The starting design is an antibody Fv modelled against a largely helical face of the CRISPR-associated endoribonuclease Cas2 from Acidianus. Every structure and binding outcome here is a computer prediction, with nothing measured at the bench.

Target: MIYVVVYDITDNLVRGRVADFLRSKGLKRIQYSVFSGELSSSQLKDVESGLWMITRRKKKLDLGERLSILIFPLTNNQFDQRIFIGLGKENGGEGEEILW

Starting design: VH: QVQLTESGPGLVAPSQSLSITCTVSGFSLTDYVVHWVRQPPGKGLEWLVVISSEGDTDYNSALKSRLSISKDNSKSQVFLKMNSLQTDDTAMYYCARDFGMDYWGQGTTLTVSS VL: DIELTQSPATLSVTPGDSVSLSCRASQSIGQLLHWYQQKSHESPRLLIKYANILESGIPSRFSGSGSGTDFTLSINSVETEDFGMYFCQQDAPDTYTFGGGTKLEIK

Predicted starting complex, target first:
Amino acid sequence: MIYVVVYDITDNLVRGRVADFLRSKGLKRIQYSVFSGELSSSQLKDVESGLWMITRRKKKLDLGERLSILIFPLTNNQFDQRIFIGLGKENGGEGEEILW
Amino acid sequence: QVQLTESGPGLVAPSQSLSITCTVSGFSLTDYVVHWVRQPPGKGLEWLVVISSEGDTDYNSALKSRLSISKDNSKSQVFLKMNSLQTDDTAMYYCARDFGMDYWGQGTTLTVSS
Amino acid sequence: DIELTQSPATLSVTPGDSVSLSCRASQSIGQLLHWYQQKSHESPRLLIKYANILESGIPSRFSGSGSGTDFTLSINSVETEDFGMYFCQQDAPDTYTFGGGTKLEIK
């Protein structure tokens, strides 16, 4: 199953931890705050648990603060039918896979 | 290649202030967080502070009143200040990159002694 | 705050032995745990991130496991270059707490 993770997080440290965690779990960034990739049921459970732990400190939001994460399950075919509109390559000009 | 290098005064008297610099190369401070971590002689590691790519900071709560961090992205430098030094602040001071701290400097020794 | 307790404090082994090092968190941290090696007079080196992800360039004899409160670093067939200190570190809720370390030494 492909999962698309969409987040809207104003706190830069929390946002950075979310992004690093998702990347380390094998997901690829497809937009600034959007990651996608294939996960088994057990891998999804680990991702959910980790995201919950990264965000659990935030007990309430101050004015103008945001903290939300959405995870959408897709079949491979549904994901492949996505429409990209933009300039350059879909994931920001490629090579953004900043891994080693 | 990714490198971090700490530089500092080496020896400081009690009650004075520490100022140390982490100079980075092989990556941009606009893309990665940087931590400061210290290690007293023969002891474990103690996290001090982090500065994000966009300049947000988070501090070790026990030391927050004495610490400040800043950076200059154009010079590729991160600065740590610590006030009111005591002898138990004697340690090796490291800077390190990212949330799994994947690259570390070689450290700079601080000795706080009369 | 979250405390990390590493055990044993010292582990004496012969090269070729397989070993396991324990890290226990005072409350659940999911998989938000990293392992570092520190050899004498050197900086720490990241081995494992997020409990079980081997860092690039680290030998496959190193592996990590665990979730929640109990974590293990395993070294299959210890080599002479593996002797030194091993630290666990969490980055879950508040601060980046380190464990007290385990010393791996030659018997």
């Amino acid at each position: 199953m492909i999962y698309v993770v969409v987040y809207d997080i104003t706190d830069n440290l929390v946002r950075g931890r979310v992004a690093d965690f998702l990347r380390s779990k094998g997901l690829k960034r497809i937009q600034y705050s959007v990651f996608s990739g294939e996960l088994s049921s057990s891998q999804l459970k680990d991702v959910e648990s980790g995201l919950w732990m990264i965000t659990r400190r935030k007990k309430k939001l101050d004015l103008g603060e945001r903290l939300s994460i959405l995870i959408f399950p897709l079949t491979n075919n549904q994901f492949d039918q996505r429409i990209f509109i933009g300039l350059g390559k879909e994931n920001g000009g490629e090579g953004e896979e900043i891994l080693w | 290649q990714v490198q971090l290098t700490e530089s500092g005064p080496g020896l400081v008297a009690p009650s004075q202030s520490l100022s140390i610099t982490c100079t980075v190369s092989g990556f941009s401070l606009t893309d990665y967080v940087v931590h400061w971590v210290r290690q007293p002689p023969g002891k474990g590691l103690e996290w001090l502070v982090v500065i994000s790519s966009e300049g947000d900071t988070d501090y070790n709560s026990a030391l927050k009143s004495r610490l400040s961090i800043s950076k200059d992205n154009s010079k590729s430098q991160v600065f740590l200040k610590m006030n009111s030094l005591q002898t138990d602040d004697t340690a090796m001071y490291y800077c390190a990159r990212d949330f799994g701290m994947d690259y570390w400097g070689q450290g700079t020794t601080l000795t706080v002694s009369s | 705050d979250i405390e990390l307790t590493q055990s044993p404090a010292t582990l004496s082994v012969t090269p070729g032995d397989s070993v396991s090092l324990s890290c226990r968190a005072s409350q659940s941290i999911g998989q938000l745990l990293h392992w570092y090696q520190q050899k004498s007079h050197e900086s720490p080196r990241l081995l494992i991130k997020y409990a079980n992800i081997l860092e690039s360039g680290i030998p496959s004899r190193f592996s990590g496991s665990g979730s929640g409160t109990d974590f293990t670093l395993s070294i299959n067939s210890v080599e002479t270059e593996d002797f030194g200190m091993y630290f666990c570190q969490q980055d879950a809720p508040d601060t980046y707490t380190f464990g007290g370390g385990t010393k791996l030494e030659i018997k």

Numbering runs sequentially along each chain, and binder residues are marked heavy or light. Heavy F99, in CDR-H3, lies across target L13, G16, R17 and D20, while CDR-H2 meets target N12, L13 and R15. Light L32, in CDR-L1, covers a hydrophobic patch of target F21, M53 and I54. Light Y50, in CDR-L2, hydrogen-bonds to target D20, and CDR-L3 reaches target R17 and R57.

Problem: Can I make light K49H/Y50V and expect to keep binding?

Solution: No, predicted binding drops sharply. Light Y50 lay against target D20, F21 and S24, while light K49, in the framework, only grazed S24. Valine has neither tyrosine's reach nor its hydroxyl, which may be the trouble, but the variant has no reliable pose to check. The start remains the running best.

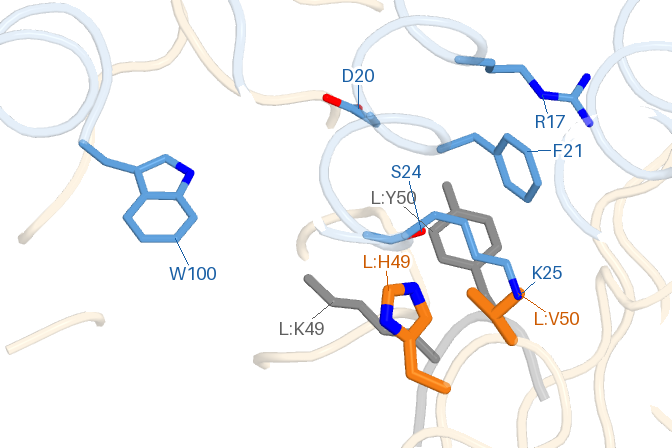
Light K49H/Y50V near target D20, F21 and S24, with old side chains gray, new ones orange and target residues blue. Throughout, dashed lines are the polar contacts of just the one model drawn; the description keeps to bonds found in a majority of the models.

Problem: Is predicted binding gained or reduced with light G30A/Y96W?

Solution: Gained, and this becomes the running best. The new methyl of light A30 rests on target S49, and light W96 in CDR-L3 presses against target R17, which tyrosine only brushed. Light D91 also settles against that arginine, and heavy V33 against target L13. Both edits plausibly fill spare room, though their shares cannot be separated.

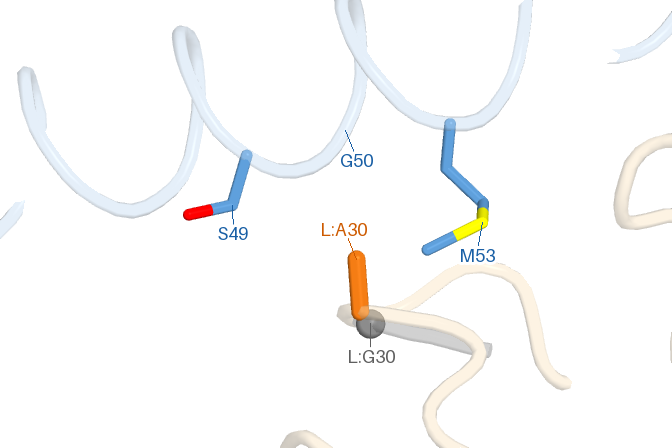
Light G30A beside target S49, G50 and M53.

Problem: True or false: heavy D56P/D98L with light Y50T/I53L is predicted to weaken binding.

Solution: True, it comes out weaker. Light T50 hydrogen-bonds to target S24 and K25 but gives up tyrosine's hold on target D20. Light D91 also loses its salt bridge to target R17. Light L53 meets target S24, while neither new heavy residue makes lasting contact. The lost polar contacts may outweigh the new ones.

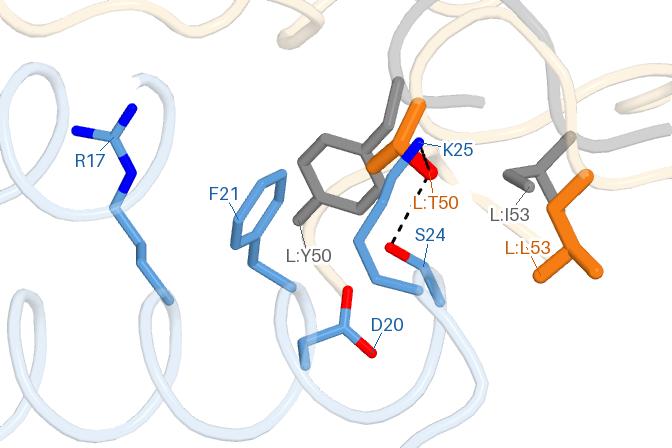
Light Y50T/I53L near target D20, F21, S24 and K25.

Problem: Up, down, or flat: predicted binding after heavy Y32D with light Q31V/L32G/P93L?

Solution: Far down, with no dependable pose. Light Q31 had hydrogen-bonded to target K25, light L32 covered the hydrophobic patch, and light P93 leaned on target M53 and R57. Heavy Y32 was peripheral. Stripping leucine to glycine is a reasonable suspect, but four edits share the result.

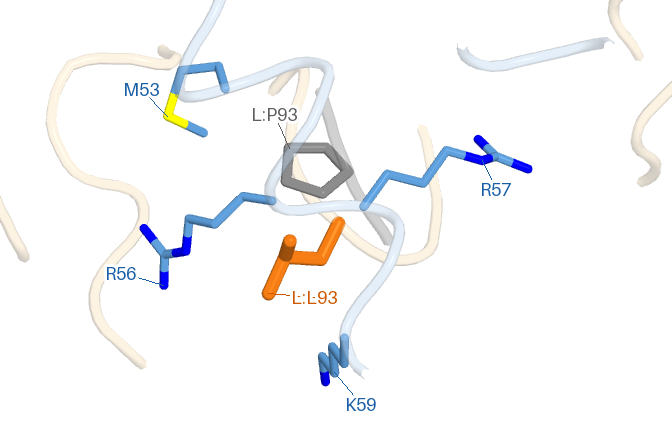
Light P93L near target M53, R56 and R57.

Problem: Is the light L32R variant predicted to be the better binder?

Solution: No, it is predicted to be far worse, and this edit alone leaves no convincing pose. Leucine sat against target F21, M53 and I54. Those nonpolar side chains offer no partner for a charge, so burying arginine there is probably costly.

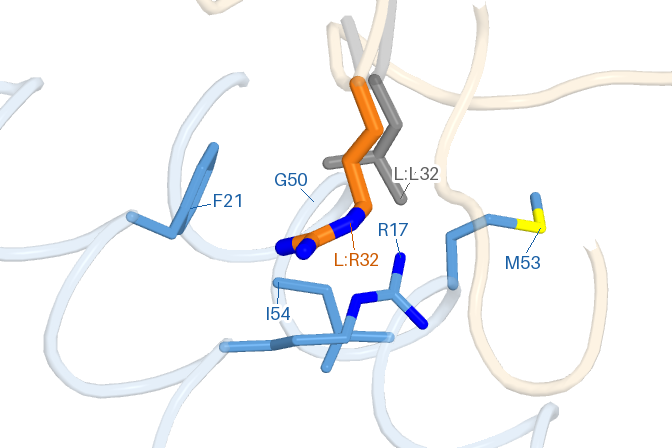
Light L32R laid onto the earlier design's pose, near target F21, M53 and I54.

Problem: What's the likely effect of heavy S52M/D98R?

Solution: A predicted loss in binding. Heavy M52 touches target L13, as serine did. Heavy R98 replaces an aspartate that had no stable contact and forms a salt bridge with target D20, but it also approaches target R23. Repulsion from that neighbor may offset the attraction. Heavy V33 also slips off target L13.

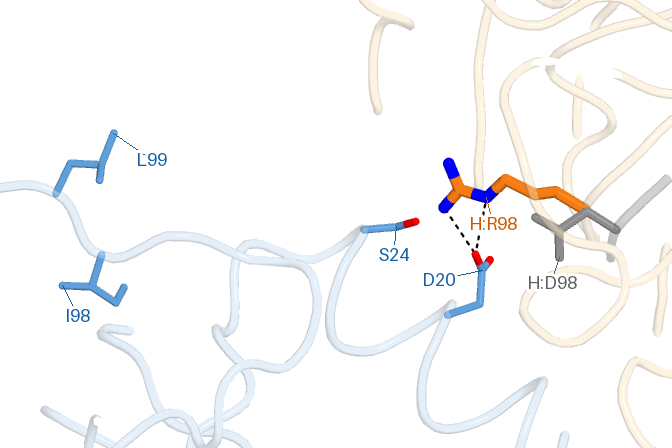
Heavy D98R near target D20, S24 and L99.

Problem: Can I make light I53V and expect to keep binding?

Solution: Yes, predicted binding improves, and the edit joins the running best. Isoleucine at this CDR-L2 position only skimmed target S24 and K25, whereas valine sits against S24. Being one carbon smaller may let it settle closer to the helix.

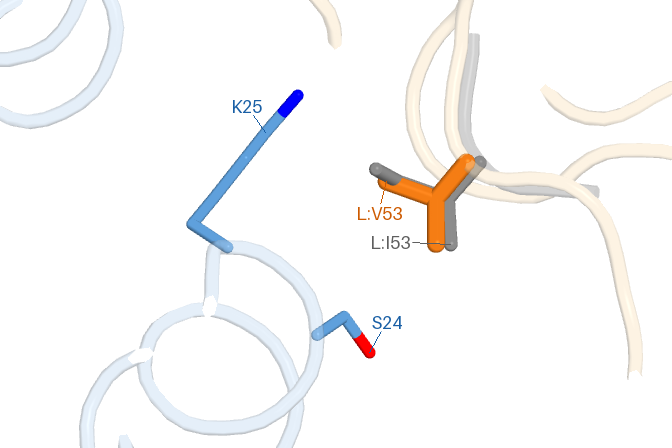
Light I53V beside target S24 and K25.

Problem: Is predicted binding gained or reduced with heavy Y32N/S52D/E54G and light N52D?

Solution: Gained, so all four edits enter the running best. Light D52 turns a hydrogen bond with target K25 into a salt bridge. Elsewhere, heavy D98 pairs with target R17 and light W96 reaches target L13.

There are apparent costs. Heavy G54 gives up glutamate's bonds to target N12 and R15, and heavy D52 leaves target L13 to sit near the like-charged target D11. Heavy position 32 has no regular contact before or after. The new charge pairs may outweigh these losses, but no single edit can claim the gain.

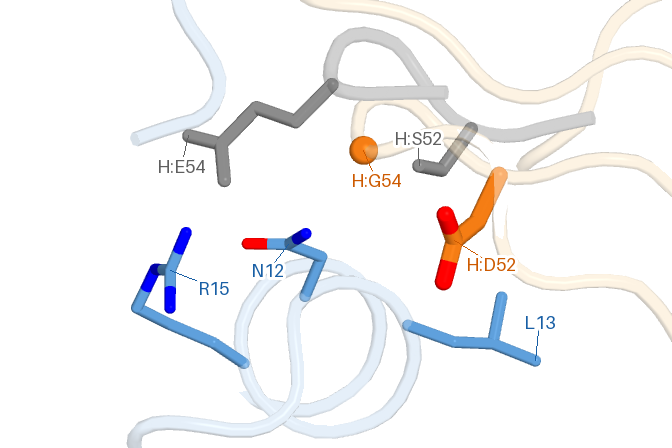
Heavy S52D/E54G near target N12, L13 and R15.

Problem: True or false: heavy D31Y/F99L with light V53N/D91Q is predicted to weaken binding.

Solution: True, by a wide margin, and the binder docks differently. Heavy L99 lands on target S49 and M53, heavy Y31 on target D20 and S24, light N53 by target S41, and light Q91 by target S49. Heavy F99 and light D91 both held target R17, so replacing them may remove an anchor of the old pose.

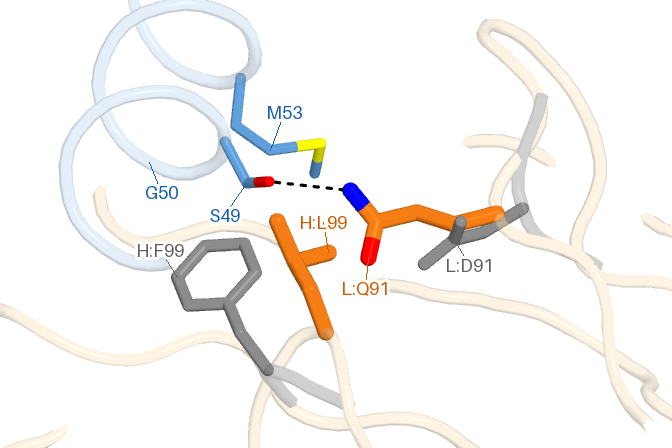
Heavy F99L and light D91Q near target S49, G50 and M53, with the earlier binder laid onto the variant's pose.

Problem: Up, down, or flat: predicted binding after heavy D98A with light L32P?

Solution: Steeply down. Heavy A98 cannot keep the salt bridge to target R17, and light P32 retains target M53 but loses F21 and I54. Either the missing charge or the poorly covered patch could be responsible.

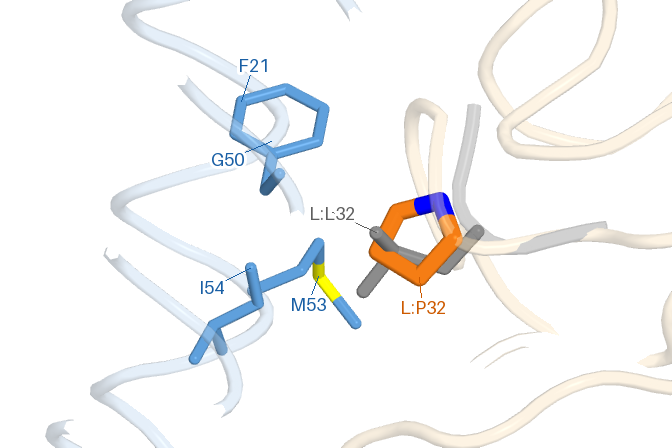
Light L32P beside target F21, M53 and I54.

Problem: Is the variant with heavy F99D and light L32G/V53M/D94N predicted to be the better binder?

Solution: No, it is predicted to be much worse, and no trustworthy pose emerges. The edits remove the hydrophobic side chains of heavy F99 and light L32, alter light V53 beside target S24, and neutralize light D94, a partner of target R57. Losing two broad hydrophobic contacts seems the likeliest cause.

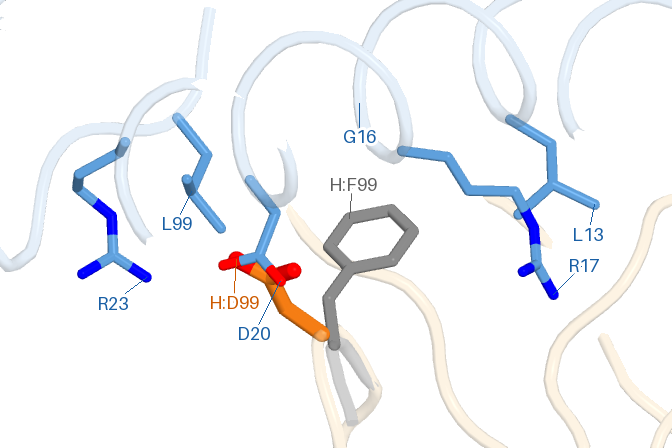
Heavy F99D laid onto the earlier design's pose, near target L13, G16, R17 and D20.

Problem: What's the likely effect of light D94S?

Solution: No real change in predicted binding, so the running best keeps its aspartate. Serine loses the salt bridge to target R57 and hardly reaches that residue. The bridge apparently adds little, perhaps because heavy D58 also pairs with the same arginine.

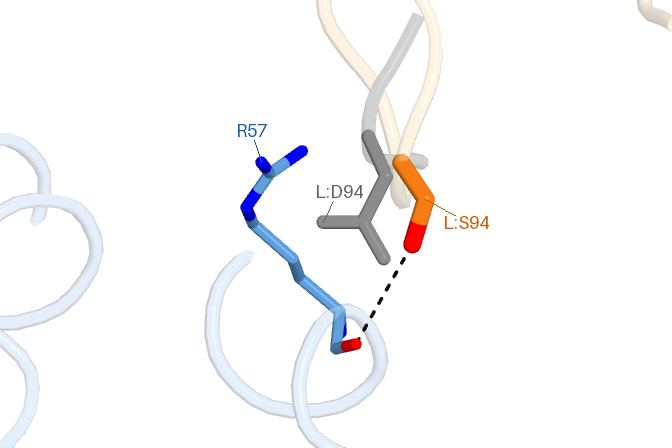
Light D94S beside target R57.

Problem: Can I make heavy F99D with light W96Y and expect to keep binding?

Solution: No, predicted binding falls a long way. Heavy F99 spread over target L13, G16, R17, D20 and L99, and aspartate trades all that for a negative charge near D20. Light Y96 only grazes target R17 and R57, where tryptophan lay against both and target L13. Lost packing and repulsion probably combine.

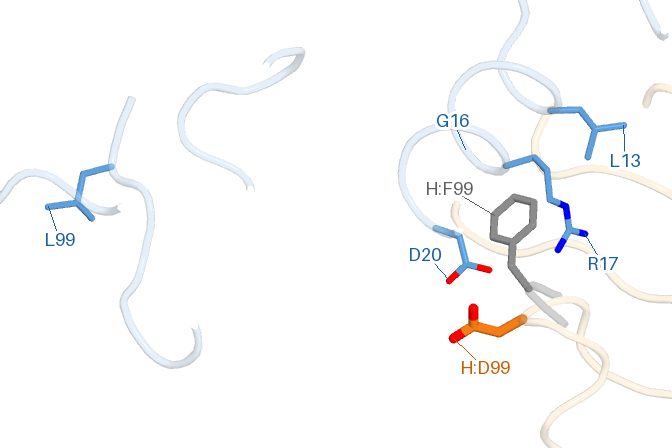
Heavy F99D among target L13, G16, R17, D20 and L99.

Problem: Is predicted binding gained or reduced with light D91L/D94Y?

Solution: Reduced. Light L91 keeps the backbone hydrogen bond to target R17 but loses the salt bridge and packing. Light Y94 leaves target R57 for target V14. Since serine was tolerated at light 94, suspicion falls on light D91L, though the tyrosine may have its own cost.

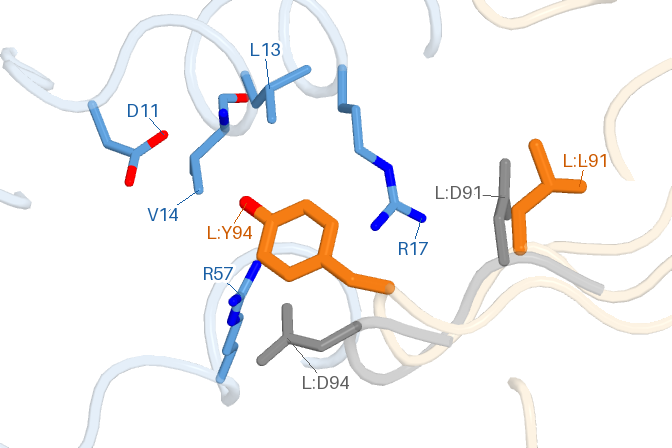
Light D91L/D94Y near target V14, R17 and R57.

Problem: True or false: heavy G54F/R97I with light L32M/D52S is predicted to weaken binding.

Solution: True, and greatly. Light M32 still covers the hydrophobic patch and adds target G50, heavy F54 meets target N12, and heavy I97 makes no consistent contact. However, light S52 loses the salt bridge to target K25, and heavy D98 loses its bridge to target R17. The extra packing seems a poor substitute for those charge pairs.

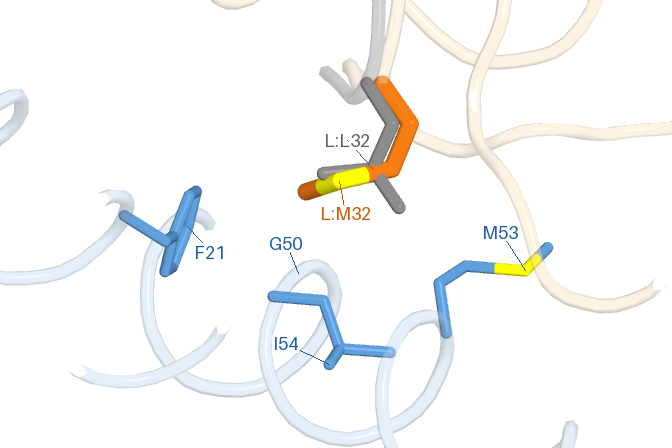
Light L32M beside target F21, G50, M53 and I54.

Problem: Up, down, or flat: predicted binding after heavy S53Y with light D94F?

Solution: Flat, and neither edit is kept. Light F94 swaps the salt bridge for packing along target R57 and K59. Heavy Y53 rests on target N12, while heavy F99 and light W96 come away from target L13. Gains and losses may cancel, and light 94 again looks tolerant.

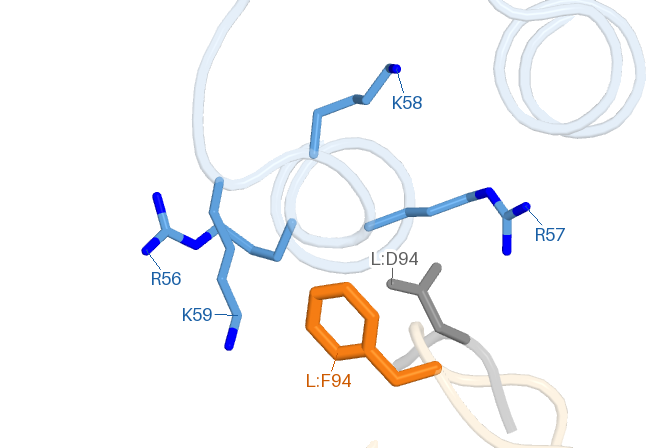
Light D94F near target R57 and K59.

Problem: Is the variant with heavy D52S/G54D and light D91S/W96Y predicted to be the better binder?

Solution: No, it is predicted to be worse. Both new heavy residues contact target N12, but target R17 loses its salt bridges to light D91 and heavy D98. It picks up one from heavy D58 and a hydrogen bond from light Y96, which covers less of the target than tryptophan did. These replacements apparently fall short.

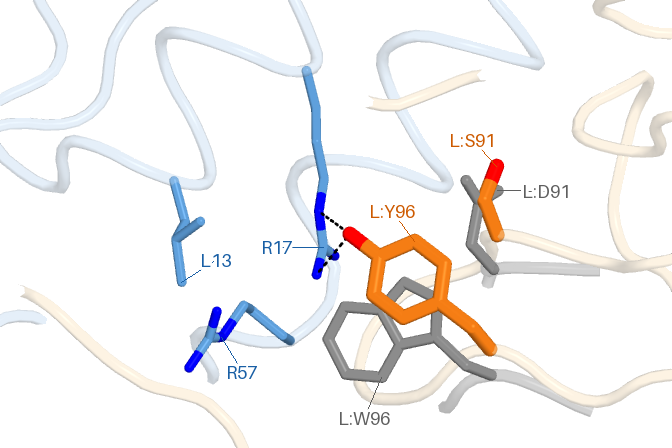
Light D91S/W96Y near target L13, R17 and R57.

Problem: What's the likely effect of heavy D52V with light L32F?

Solution: A large predicted loss in binding. The new contacts do not explain it: heavy V52 sits on target N12 and L13, and light F32 covers the patch plus target G50. The added bulk may shift the binder, since heavy D98, heavy V33 and light A30 lose target R17, L13 and S49, respectively.

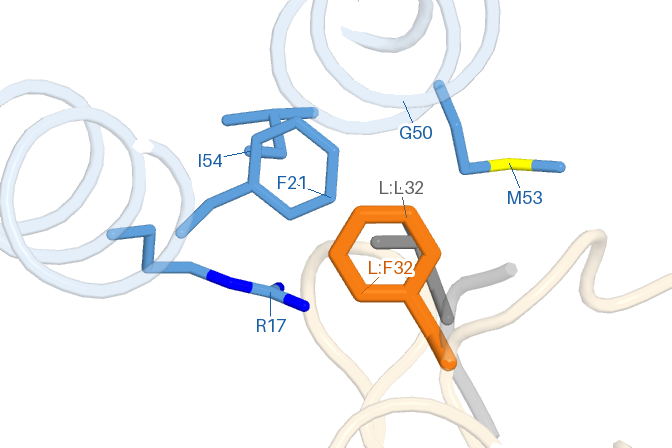
Light L32F beside target F21, G50, M53 and I54.

The overall best design carries heavy Y32N/S52D/E54G and light G30A/N52D/I53V/Y96W. It is predicted to bind far better than the start, with a confidently modelled interface.

Final design: VH: QVQLTESGPGLVAPSQSLSITCTVSGFSLTDNVVHWVRQPPGKGLEWLVVIDSGGDTDYNSALKSRLSISKDNSKSQVFLKMNSLQTDDTAMYYCARDFGMDYWGQGTTLTVSS VL: DIELTQSPATLSVTPGDSVSLSCRASQSIAQLLHWYQQKSHESPRLLIKYADVLESGIPSRFSGSGSGTDFTLSINSVETEDFGMYFCQQDAPDTWTFGGGTKLEIK

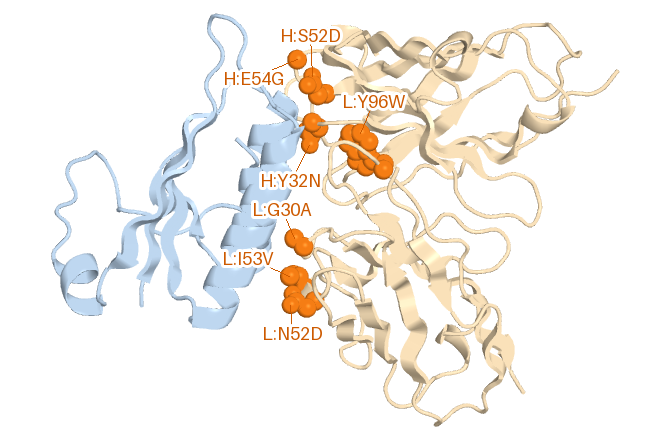
The final complex, with the target pale blue, the binder pale orange and side chains that differ from the start as orange spheres.

For this face of Cas2, the predictions favor two hydrophobic anchors: leucine at light 32 on target F21, M53 and I54, and phenylalanine at heavy 99 along the helix from target L13 to D20. Every variant that replaced either fared far worse, even with another hydrophobic residue, although only light L32R was tested alone.

Around those anchors, they favor surrounding target R17 with tryptophan at light 96 and aspartates at light 91 and heavy 98. Along target D20 to K25, they favor tyrosine at light 50, aspartate at light 52 and a compact valine at light 53, with alanine at light 30 against target S49. Apart from the valine, these preferences are inferred from combined edits. Light 94 is more forgiving, accepting serine or phenylalanine.

The changes to avoid are a charge or a different shape at either anchor, a shorter side chain at light 50, and the loss of the acidic partners of target R17 and K25, even in exchange for more packing.